# Design review: a nanobody against Francisella acyl-CoA thioesterase

The target was acyl-CoA thioesterase from Francisella.

Target sequence: MYSKKVNIDPKHIDCQNILDNIHYPYYYELVRHEHFAGFGKTVEELTEQGINAVLLDEHIKFKKPITAGEVEITNKFTRLSKVKFVADQEIKVDGKVVSTNRCEITCIPAQGGRPFFPEYLESFIEY

Starting nanobody, numbered sequentially rather than by an antibody scheme: QVQLVESGGGLVQSGDSLRLSCTASGRTLRAFGMGWYRQAPGKRRELVADILLFGTERYADSVKGRFTISRDNTKDTVYLQMNSLKPEDTAVYYCNAYFLGRFQSYWGKGTQVTVSS

Predicted complex (target, then binder):
């Protein structure tokens, strides 16, 4: 399971001393994108090569509030179909899951065209 | 508005070392990725090395084992230690920083590295 320890920026903590819901996608994105880059190419590099990695769906659940401090964020990629893959993510505090996120992702040629799954990802993102 | 300030280039002999540094400023969020590209005359700009926020390092095959990238997240500063330099490493080296949420890259003005034989 891919996992990173992440410090919550105090500027993202609201007056109730909890992480504002608007910022959850940012922290999930940091960990998801770094995991993806470890397969050889960043999302930015794919874009420069004419391939757009597109987030089709994102479903965040807010189970318990997050206060300032260090959290653990996990990421798992699974191939969903011929053209789609998913990221399943959790935020953990002291080993307990306090939020979950599920993203559906596909790739599309930047010039237009049908969704596809890049071949170089086949050994990293499996059914 | 992000500014990248590079330093450390110069003229050296084959086998020598140089250390490049680059600091990103002008954003409240930290850069997701920072690194170095280079461009020799008549060639495309190519990735030399980069390092991501949680320490993932990437290197061009031509520099693996000779160059080491590192990053100080508290200062948004990236360093490239270039050892065992070869004439083939002669290029303008550009700092790159990229931030999530906007999918935007920012580039330094470049610093010349010249390696004589």
């Amino acid at each position: 399971m891919y996992s990173k320890k992440v410090n919550i920026d105090p500027k993202h903590i609201d007056c109730q001393n909890i992480l504002d819901n608007i910022h959850y996608p940012y922290y999930y994105e940091l960990v998801r994108h770094e995991h993806f880059a470890g397969f050889g190419k960043t999302v930015e590099e794919l874009t420069e090569q004419g391939i757009n990695a597109v987030l089709l769906d994102e479903h965040i659940k807010f189970k318990k509030p997050i206060t300032a401090g260090e959290v653990e964020i996990t990421n798992k990629f699974t191939r969903l179909s011929k053209v789609k893959f998913v990221a399943d993510q959790e935020i953990k505090v002291d080993g307990k899951v306090v939020s979950t996120n599920r993203c559906e992702i596909t790739c599309i040629p930047a010039q237009g065209g049908r969704p596809f799954f890049p071949e170089y990802l086949e050994s990293f993102i499996e059914y | 508005q992000v500014q990248l300030v590079e330093s450390g280039g110069g003229l050296v002999q084959s086998g020598d070392s140089l250390r490049l540094s680059c600091t990103a400023s002008g954003r409240t969020l930290r850069a997701f990725g920072m690194g170095w590209y280079r461009q020799a005359p008549g060639k495309r700009r190519e990735l030399v090395a980069d390092i991501l926020l949680f320490g993932t390092e990437r290197y061009a095959d031509s520099v693996k084992g000779r160059f080491t990238i590192s990053r100080d997240n508290t200062k948004d500063t990236v360093y490239l230690q270039m050892n065992s330099l070869k004439p083939e490493d002669t290029a303008v080296y550009y700092c790159n920083a990229y931030f999530l949420g906007r999918f935007q890259s920012y580039w330094g003005k470049g610093t010349q590295v010249t390696v004589s034989s």

All structures and binding outcomes here were predicted by computer, and none was measured.

## CDR3 and its neighbors along the target helix

The first mutant was R58K+L100Y, and the predicted verdict was a large loss. In the starting design, the binder's Arg58 in CDR2 formed a salt bridge with target Glu45 and a hydrogen bond to the backbone of target Gly40. Its Leu100 in CDR3 lay against Glu29, Leu30 and His33 on a target helix. The mutant could not be placed reliably on the target. Lysine may have failed to reproduce arginine's bonds, or tyrosine may have been too bulky, but the two effects were not separated.

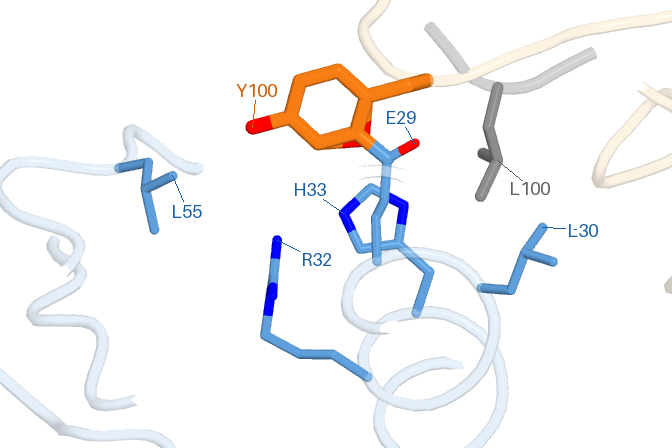
L100Y beside target Glu29, Leu30 and His33, with the old side chain in gray, the new one in orange and target residues in blue. Each close-up shows one of several predicted models, with close polar atoms joined by dashes; the text goes by what most predictions agree on, which may be fewer bonds.

Y98F+L100I was predicted to benefit binding relative to the running best, still the starting design. The binder's Tyr98 had only grazed target Thr42 and Glu44, whereas Phe98, lacking the hydroxyl, settled against Glu44. Binder Ile100 kept leucine's contacts and also reached target Tyr26. Closer packing at either position could explain the gain, and both substitutions were carried forward.

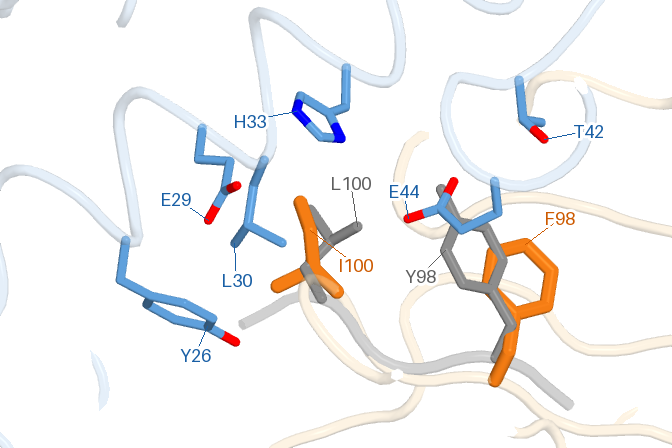
Y98F+L100I with target Tyr26, Glu29, Leu30, His33, Thr42 and Glu44.

With I100M, modelled binding dropped. Methionine still met target Glu29, Leu30 and His33 but lost Tyr26. Elsewhere, binder Phe103 came to rest on target Glu44, and binder Asp50 sat close to the similarly charged target Glu45. A compact, branched side chain may have suited this helix surface better than a long, flexible one, although charge repulsion could also have contributed. Ile100 was retained.

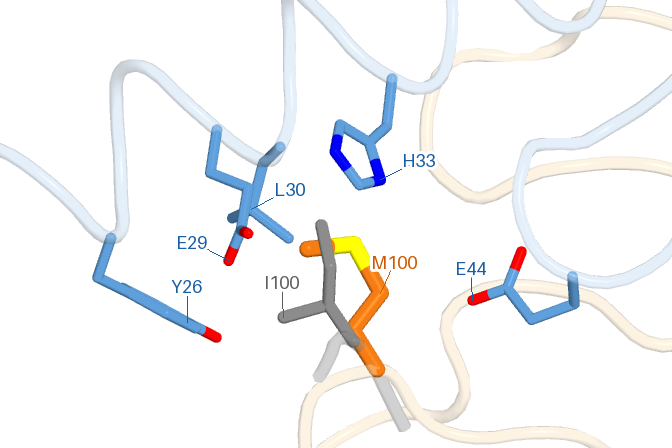
I100M with target Tyr26, Glu29, Leu30, His33 and Glu44.

## The binder surface facing target Glu34 and Glu44

Taken on its own, F32L appeared to disfavor predicted binding strongly. The binder's Phe32 in CDR1 had spanned target Leu30, His33 and Glu34, and with leucine there no dependable complex emerged. Hydrophobic character alone seemed insufficient, perhaps because a broad, flat ring was needed to cover this stretch of helix. Phe32 stayed.

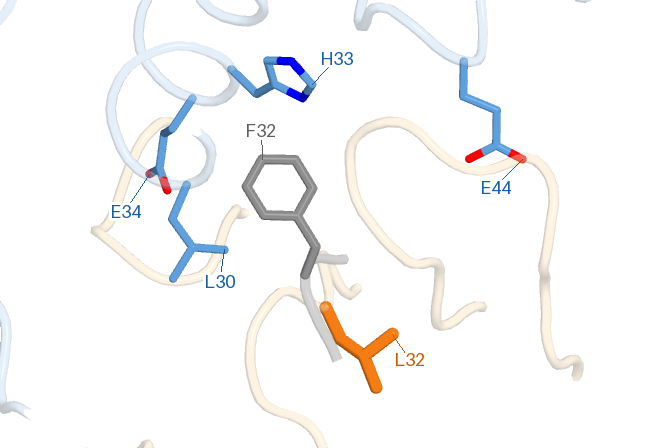
F32L with target Leu30, His33, Glu34 and Glu44.

The computed outcome of L52F for engagement of the target was an improvement. In CDR2, Leu52 had touched only target Glu34, while phenylalanine extended to Ala37 and Thr42 as well. The larger ring probably covered surface that leucine had left open. The gain came even though binder Phe98 lost its packing against target Glu44 and binder Ile100 lost target Tyr26. This mutant became the running best.

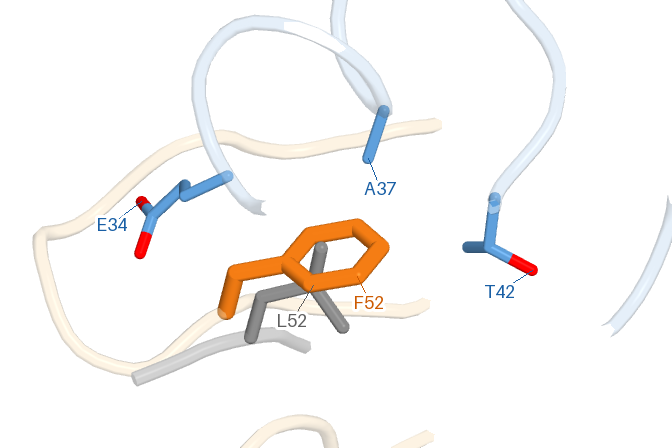
L52F with target Glu34, Ala37 and Thr42.

Next came F103R in CDR3, and the predicted verdict was a gain. Neither residue made a steady contact with the target at this stage, so the contacts did not explain the result. One possibility was that a positive charge complemented this glutamate-rich face of the target from a distance. Arg103 was carried forward in the binder.

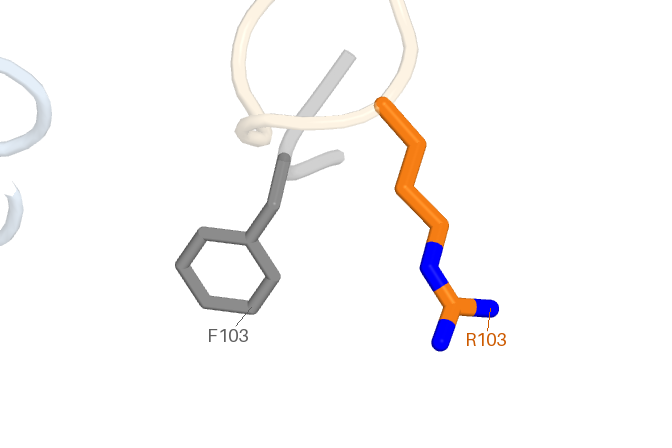
F103R, with no target residue near enough to be drawn.

T56S was expected to be strongly detrimental to binding relative to the running best. The binder's Thr56 in CDR2 rested against target Glu34 and hydrogen-bonded to it through both backbone and side chain. Serine kept all of this and added a hydrogen bond to target Tyr2, so the contacts gave no reason for the loss. Threonine's extra methyl group may have helped hold the loop in shape, and Thr56 was kept.

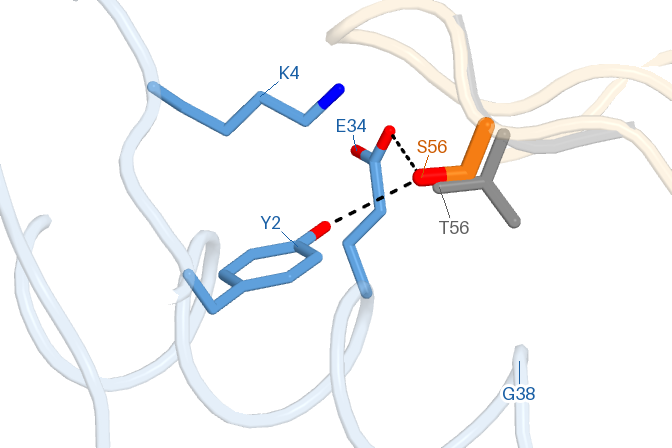
T56S with target Tyr2, Lys4, Glu34 and Gly38.

## The CDR1 edge and the CDR2 tip

Given T28N, predicted binding stayed about level. The binder's Thr28 in CDR1 had no lasting contact with the target, and asparagine merely brushed target Lys11. That fitted a position at the margin of the interface, and the substitution was not adopted.

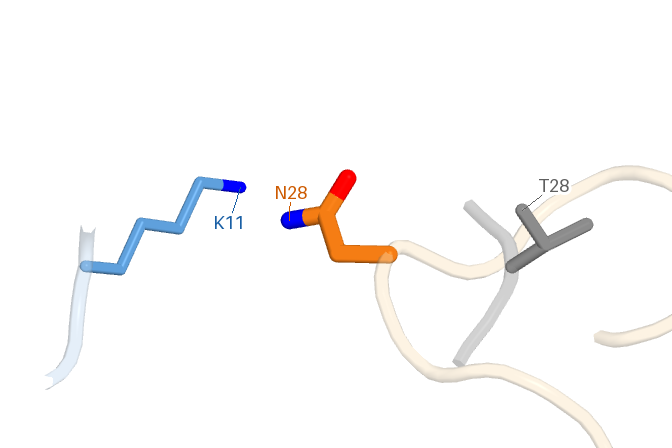
T28N near target Lys11, with the old binder laid onto the new pose.

By itself, R30S appeared to weaken modelled binding greatly. Neither arginine nor serine at this CDR1 position held a steady target contact, but binder Phe32 lost its packing on target Leu30, and binder Ile100 lost target Glu29. The effect was therefore probably indirect, perhaps a shift in how this version of the loop seated the nanobody. The running best kept Arg30.

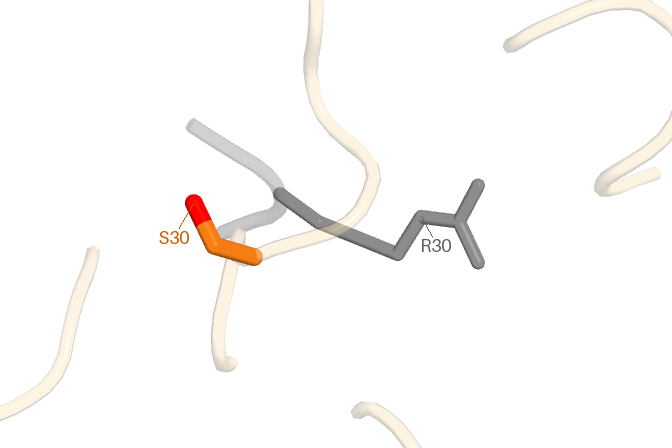
R30S, with no target residue within drawing range.

The outcome of F54E for predicted engagement was a large loss. At the tip of CDR2, the binder's Phe54 nestled among target Lys4 and Val6 on a strand and Leu30, Val31 and Glu34 on the helix, while its backbone hydrogen-bonded to Lys4 and Glu34. The mutant had no trustworthy binding pose and was dropped. A carboxylate would probably be costly to bury in this largely nonpolar pocket, especially beside target Glu34.

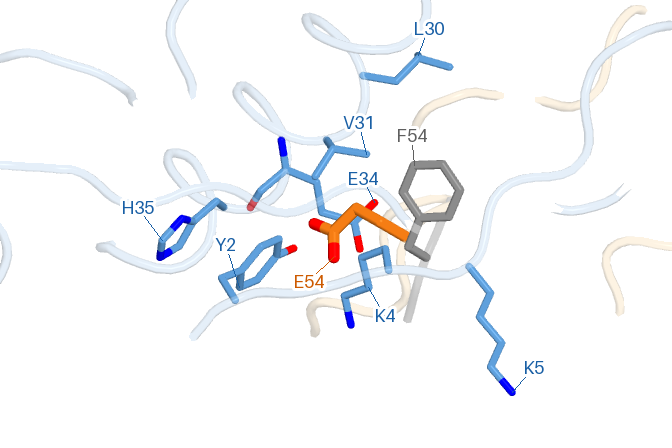
F54E laid onto the earlier design's pose, with target Lys4, Leu30, Val31 and Glu34 among the residues drawn.

For T28N+A31P, the predicted verdict was neutral. Binder Asn28 again only skimmed target Lys11, and binder position 31 made no steady contact as either alanine or proline. CDR1 apparently tolerated proline's restricted backbone without a clear benefit, and the running best was unchanged.

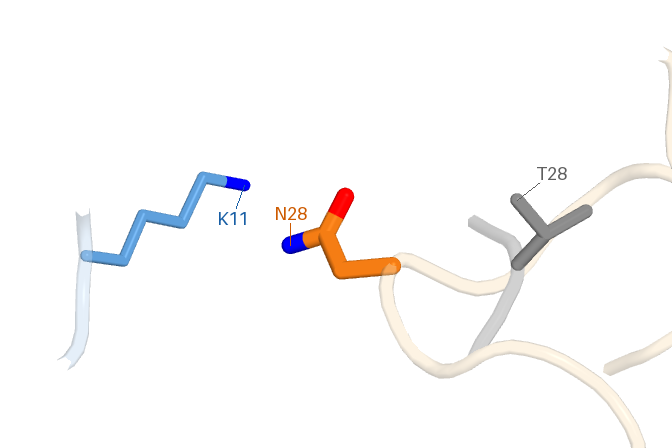
T28N from the double mutant near target Lys11, with the old binder laid onto the new pose.

F54A was predicted to be highly detrimental to binding compared with the running best. Alanine removed the ring that had lain between target Lys4, Val6, Leu30, Val31 and Glu34, and no reliable complex remained. Since no charge was introduced, emptying the pocket seemed to be damaging in itself. The mutant was set aside.

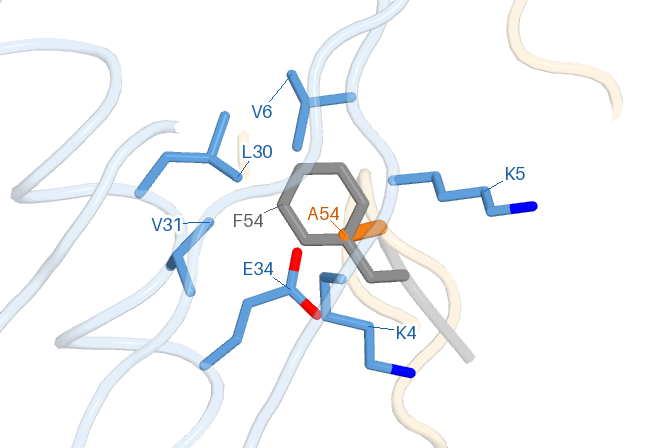
F54A with target Lys4, Lys5, Val6, Leu30, Val31 and Glu34.

With F54Q, computed binding fell steeply, and again the nanobody could not be positioned with confidence. Glutamine offered more bulk than alanine and lacked glutamate's charge, but its polar amide was presumably a poor partner for target Val6, Leu30 and Val31. The binder kept Phe54.

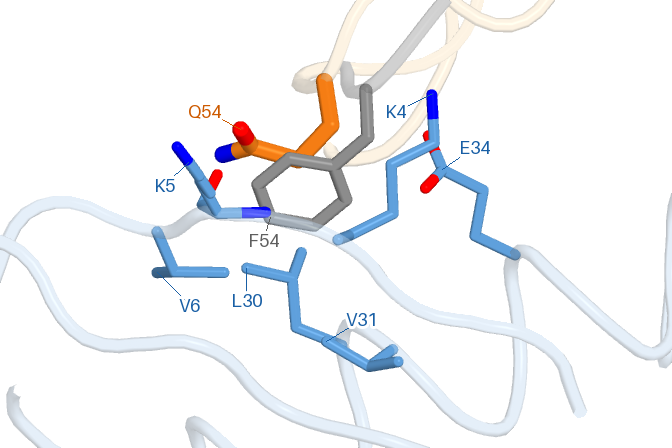
F54Q with target Lys4, Lys5, Val6, Leu30, Val31 and Glu34.

## CDR2 and the adjoining loops

Taken as a set, L53H+G55N+R58L+I100Y appeared to disfavor predicted binding heavily. In the running best, binder Leu53 lay on target Leu30, and the backbones of binder Leu53 and Gly55 both bonded to target Glu34. Binder Arg58 held target Gly40 and Glu45, while binder Ile100 touched target Glu29 and Leu30. The mutant gave no dependable pose and was discarded. A distorted turn, a lost salt bridge or crowding by tyrosine could each have been responsible.

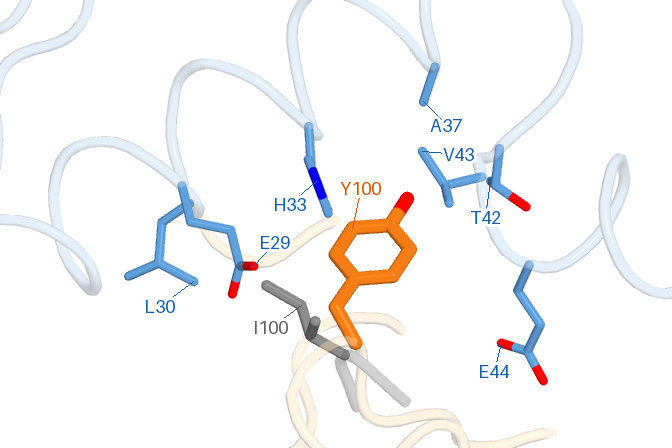
I100Y from the quadruple mutant, with target residues including Glu29, Leu30, His33 and Glu44.

The modelled outcome of F54L was a loss, though a smaller one than with glutamate, alanine or glutamine. Leucine preserved the backbone hydrogen bonds to target Lys4 and Glu34 and touched the same residues as phenylalanine. A sizeable hydrophobic side chain thus seemed enough to maintain the pose, while the aromatic ring probably filled the pocket more completely. Phe54 remained in the binder.

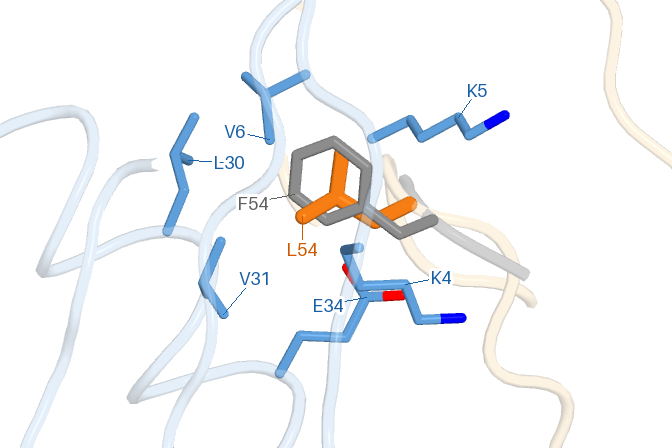
F54L with target Lys4, Lys5, Val6, Leu30, Val31 and Glu34.

F32I+F54Y+T56K+R58I followed, and the predicted verdict was a large loss. It altered the binder's ring over target Leu30 and His33, the ring in the pocket, a hydrogen-bonding partner of target Glu34 and the salt bridge to target Glu45. No convincing complex was obtained, and nothing was carried forward. With so much changed at once, the mutant did not show whether the pocket could accept tyrosine.

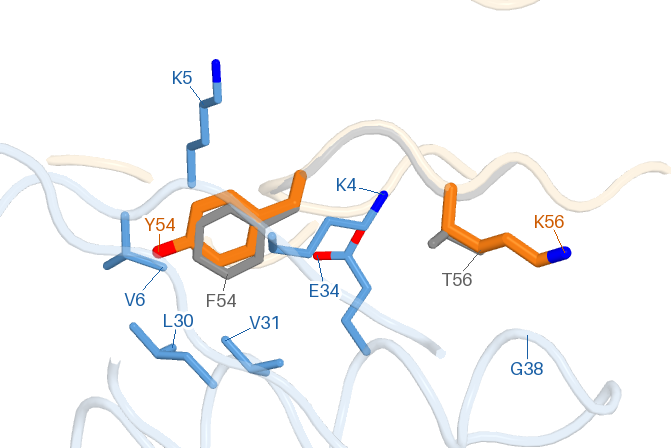
F54Y+T56K from the quadruple mutant laid onto the earlier design's pose, with target residues including Lys4, Val6, Leu30, Val31 and Glu34.

T28N+R30S+A31P+G101S was expected to benefit binding relative to the running best. None of the three CDR1 positions contacted the target steadily before or after. In CDR3, Gly101 had made a backbone hydrogen bond to target Glu44, whereas Ser101 leaned on target Tyr26, and binder Ile100 lost target Leu30. All four substitutions were carried forward.

R30S alone had been strongly unfavorable and T28N+A31P neutral, so context seemed to matter. The new Tyr26 contact may have helped, or binder Pro31 may have made the loop less reliant on Arg30. G101S was never tried alone and could not be given the credit.

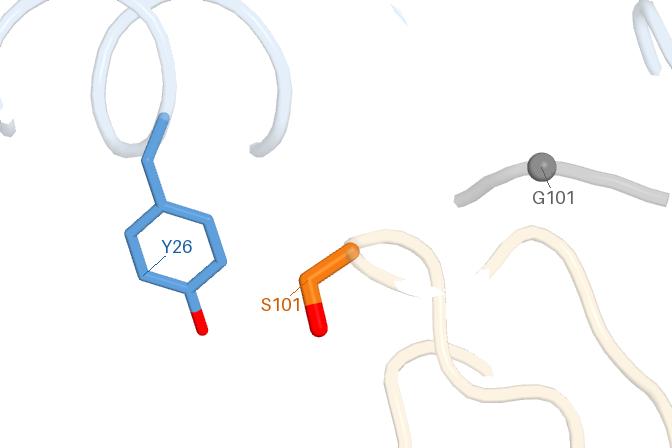
G101S beside target Tyr26, with the old binder laid onto the new pose.

Given F52P+T56G, predicted binding dropped sharply. Binder Phe52 had covered target Glu34, Ala37 and Thr42, and binder Thr56 had hydrogen-bonded to Glu34. The mutant had no reliable placement and was not kept. Besides removing those side chains, proline and glycine may have reshaped the CDR2 backbone, though their separate effects were unknown.

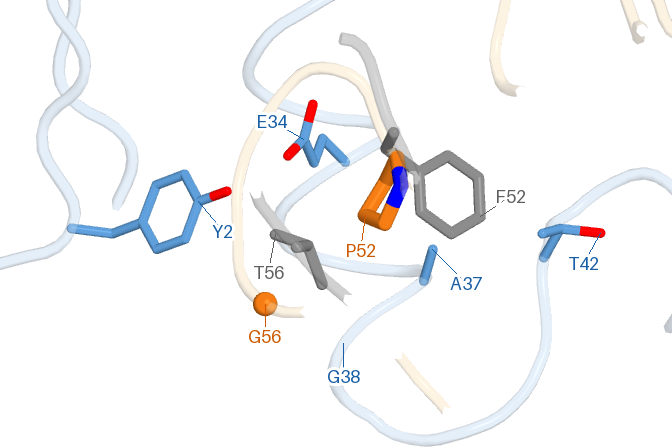
F52P+T56G laid onto the earlier design's pose, with target Tyr2, Glu34, Ala37, Gly38 and Thr42.

## The interface as a whole

The best design overall carried T28N+R30S+A31P+L52F+Y98F+L100I+G101S+F103R. It was predicted to bind far better than the starting nanobody, with a confidently modelled interface.

Final sequence: QVQLVESGGGLVQSGDSLRLSCTASGRNLSPFGMGWYRQAPGKRRELVADIFLFGTERYADSVKGRFTISRDNTKDTVYLQMNSLKPEDTAVYYCNAFFISRRQSYWGKGTQVTVSS

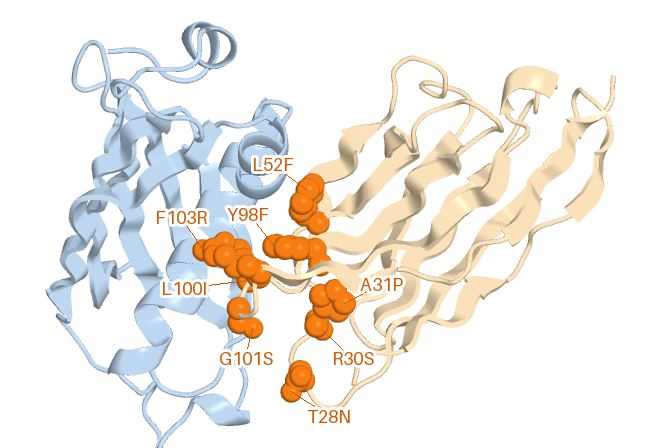
The whole final complex, with the target in pale blue, the binder in pale orange and the side chains that differ from the start as orange spheres.

The predictions favored a binder built around target Glu34 and the nonpolar pocket beside it. The backbone of binder residues 53 to 56 hydrogen-bonded to that glutamate, with threonine strongly preferred over serine at 56. Phenylalanine was favored over leucine at binder positions 32, 52 and 54, where the rings covered the helix and filled the pocket.

Around this core, the favored design had isoleucine at 100 against target Glu29 and His33, Ser101 against target Tyr26 and Phe98 back against target Glu44. Its positive charges met the acidic surface: binder Arg58 paired with target Glu45, and binder Arg103, initially without a partner, formed salt bridges with target Glu29 and Glu44 in the final model. Binder Asp50 lay near target Glu45, a possible repulsion that went untested.

The predictions argued against small, polar or acidic residues at binder position 54, leucine at 32 and methionine at 100. Every mutant that replaced Arg58 or put tyrosine at 100 also fared badly, although always alongside other substitutions. At the CDR1 edge, positions 28 and 31 tolerated the changes tried, but Ser30 was favored only as part of a combination with Asn28, Pro31 and Ser101.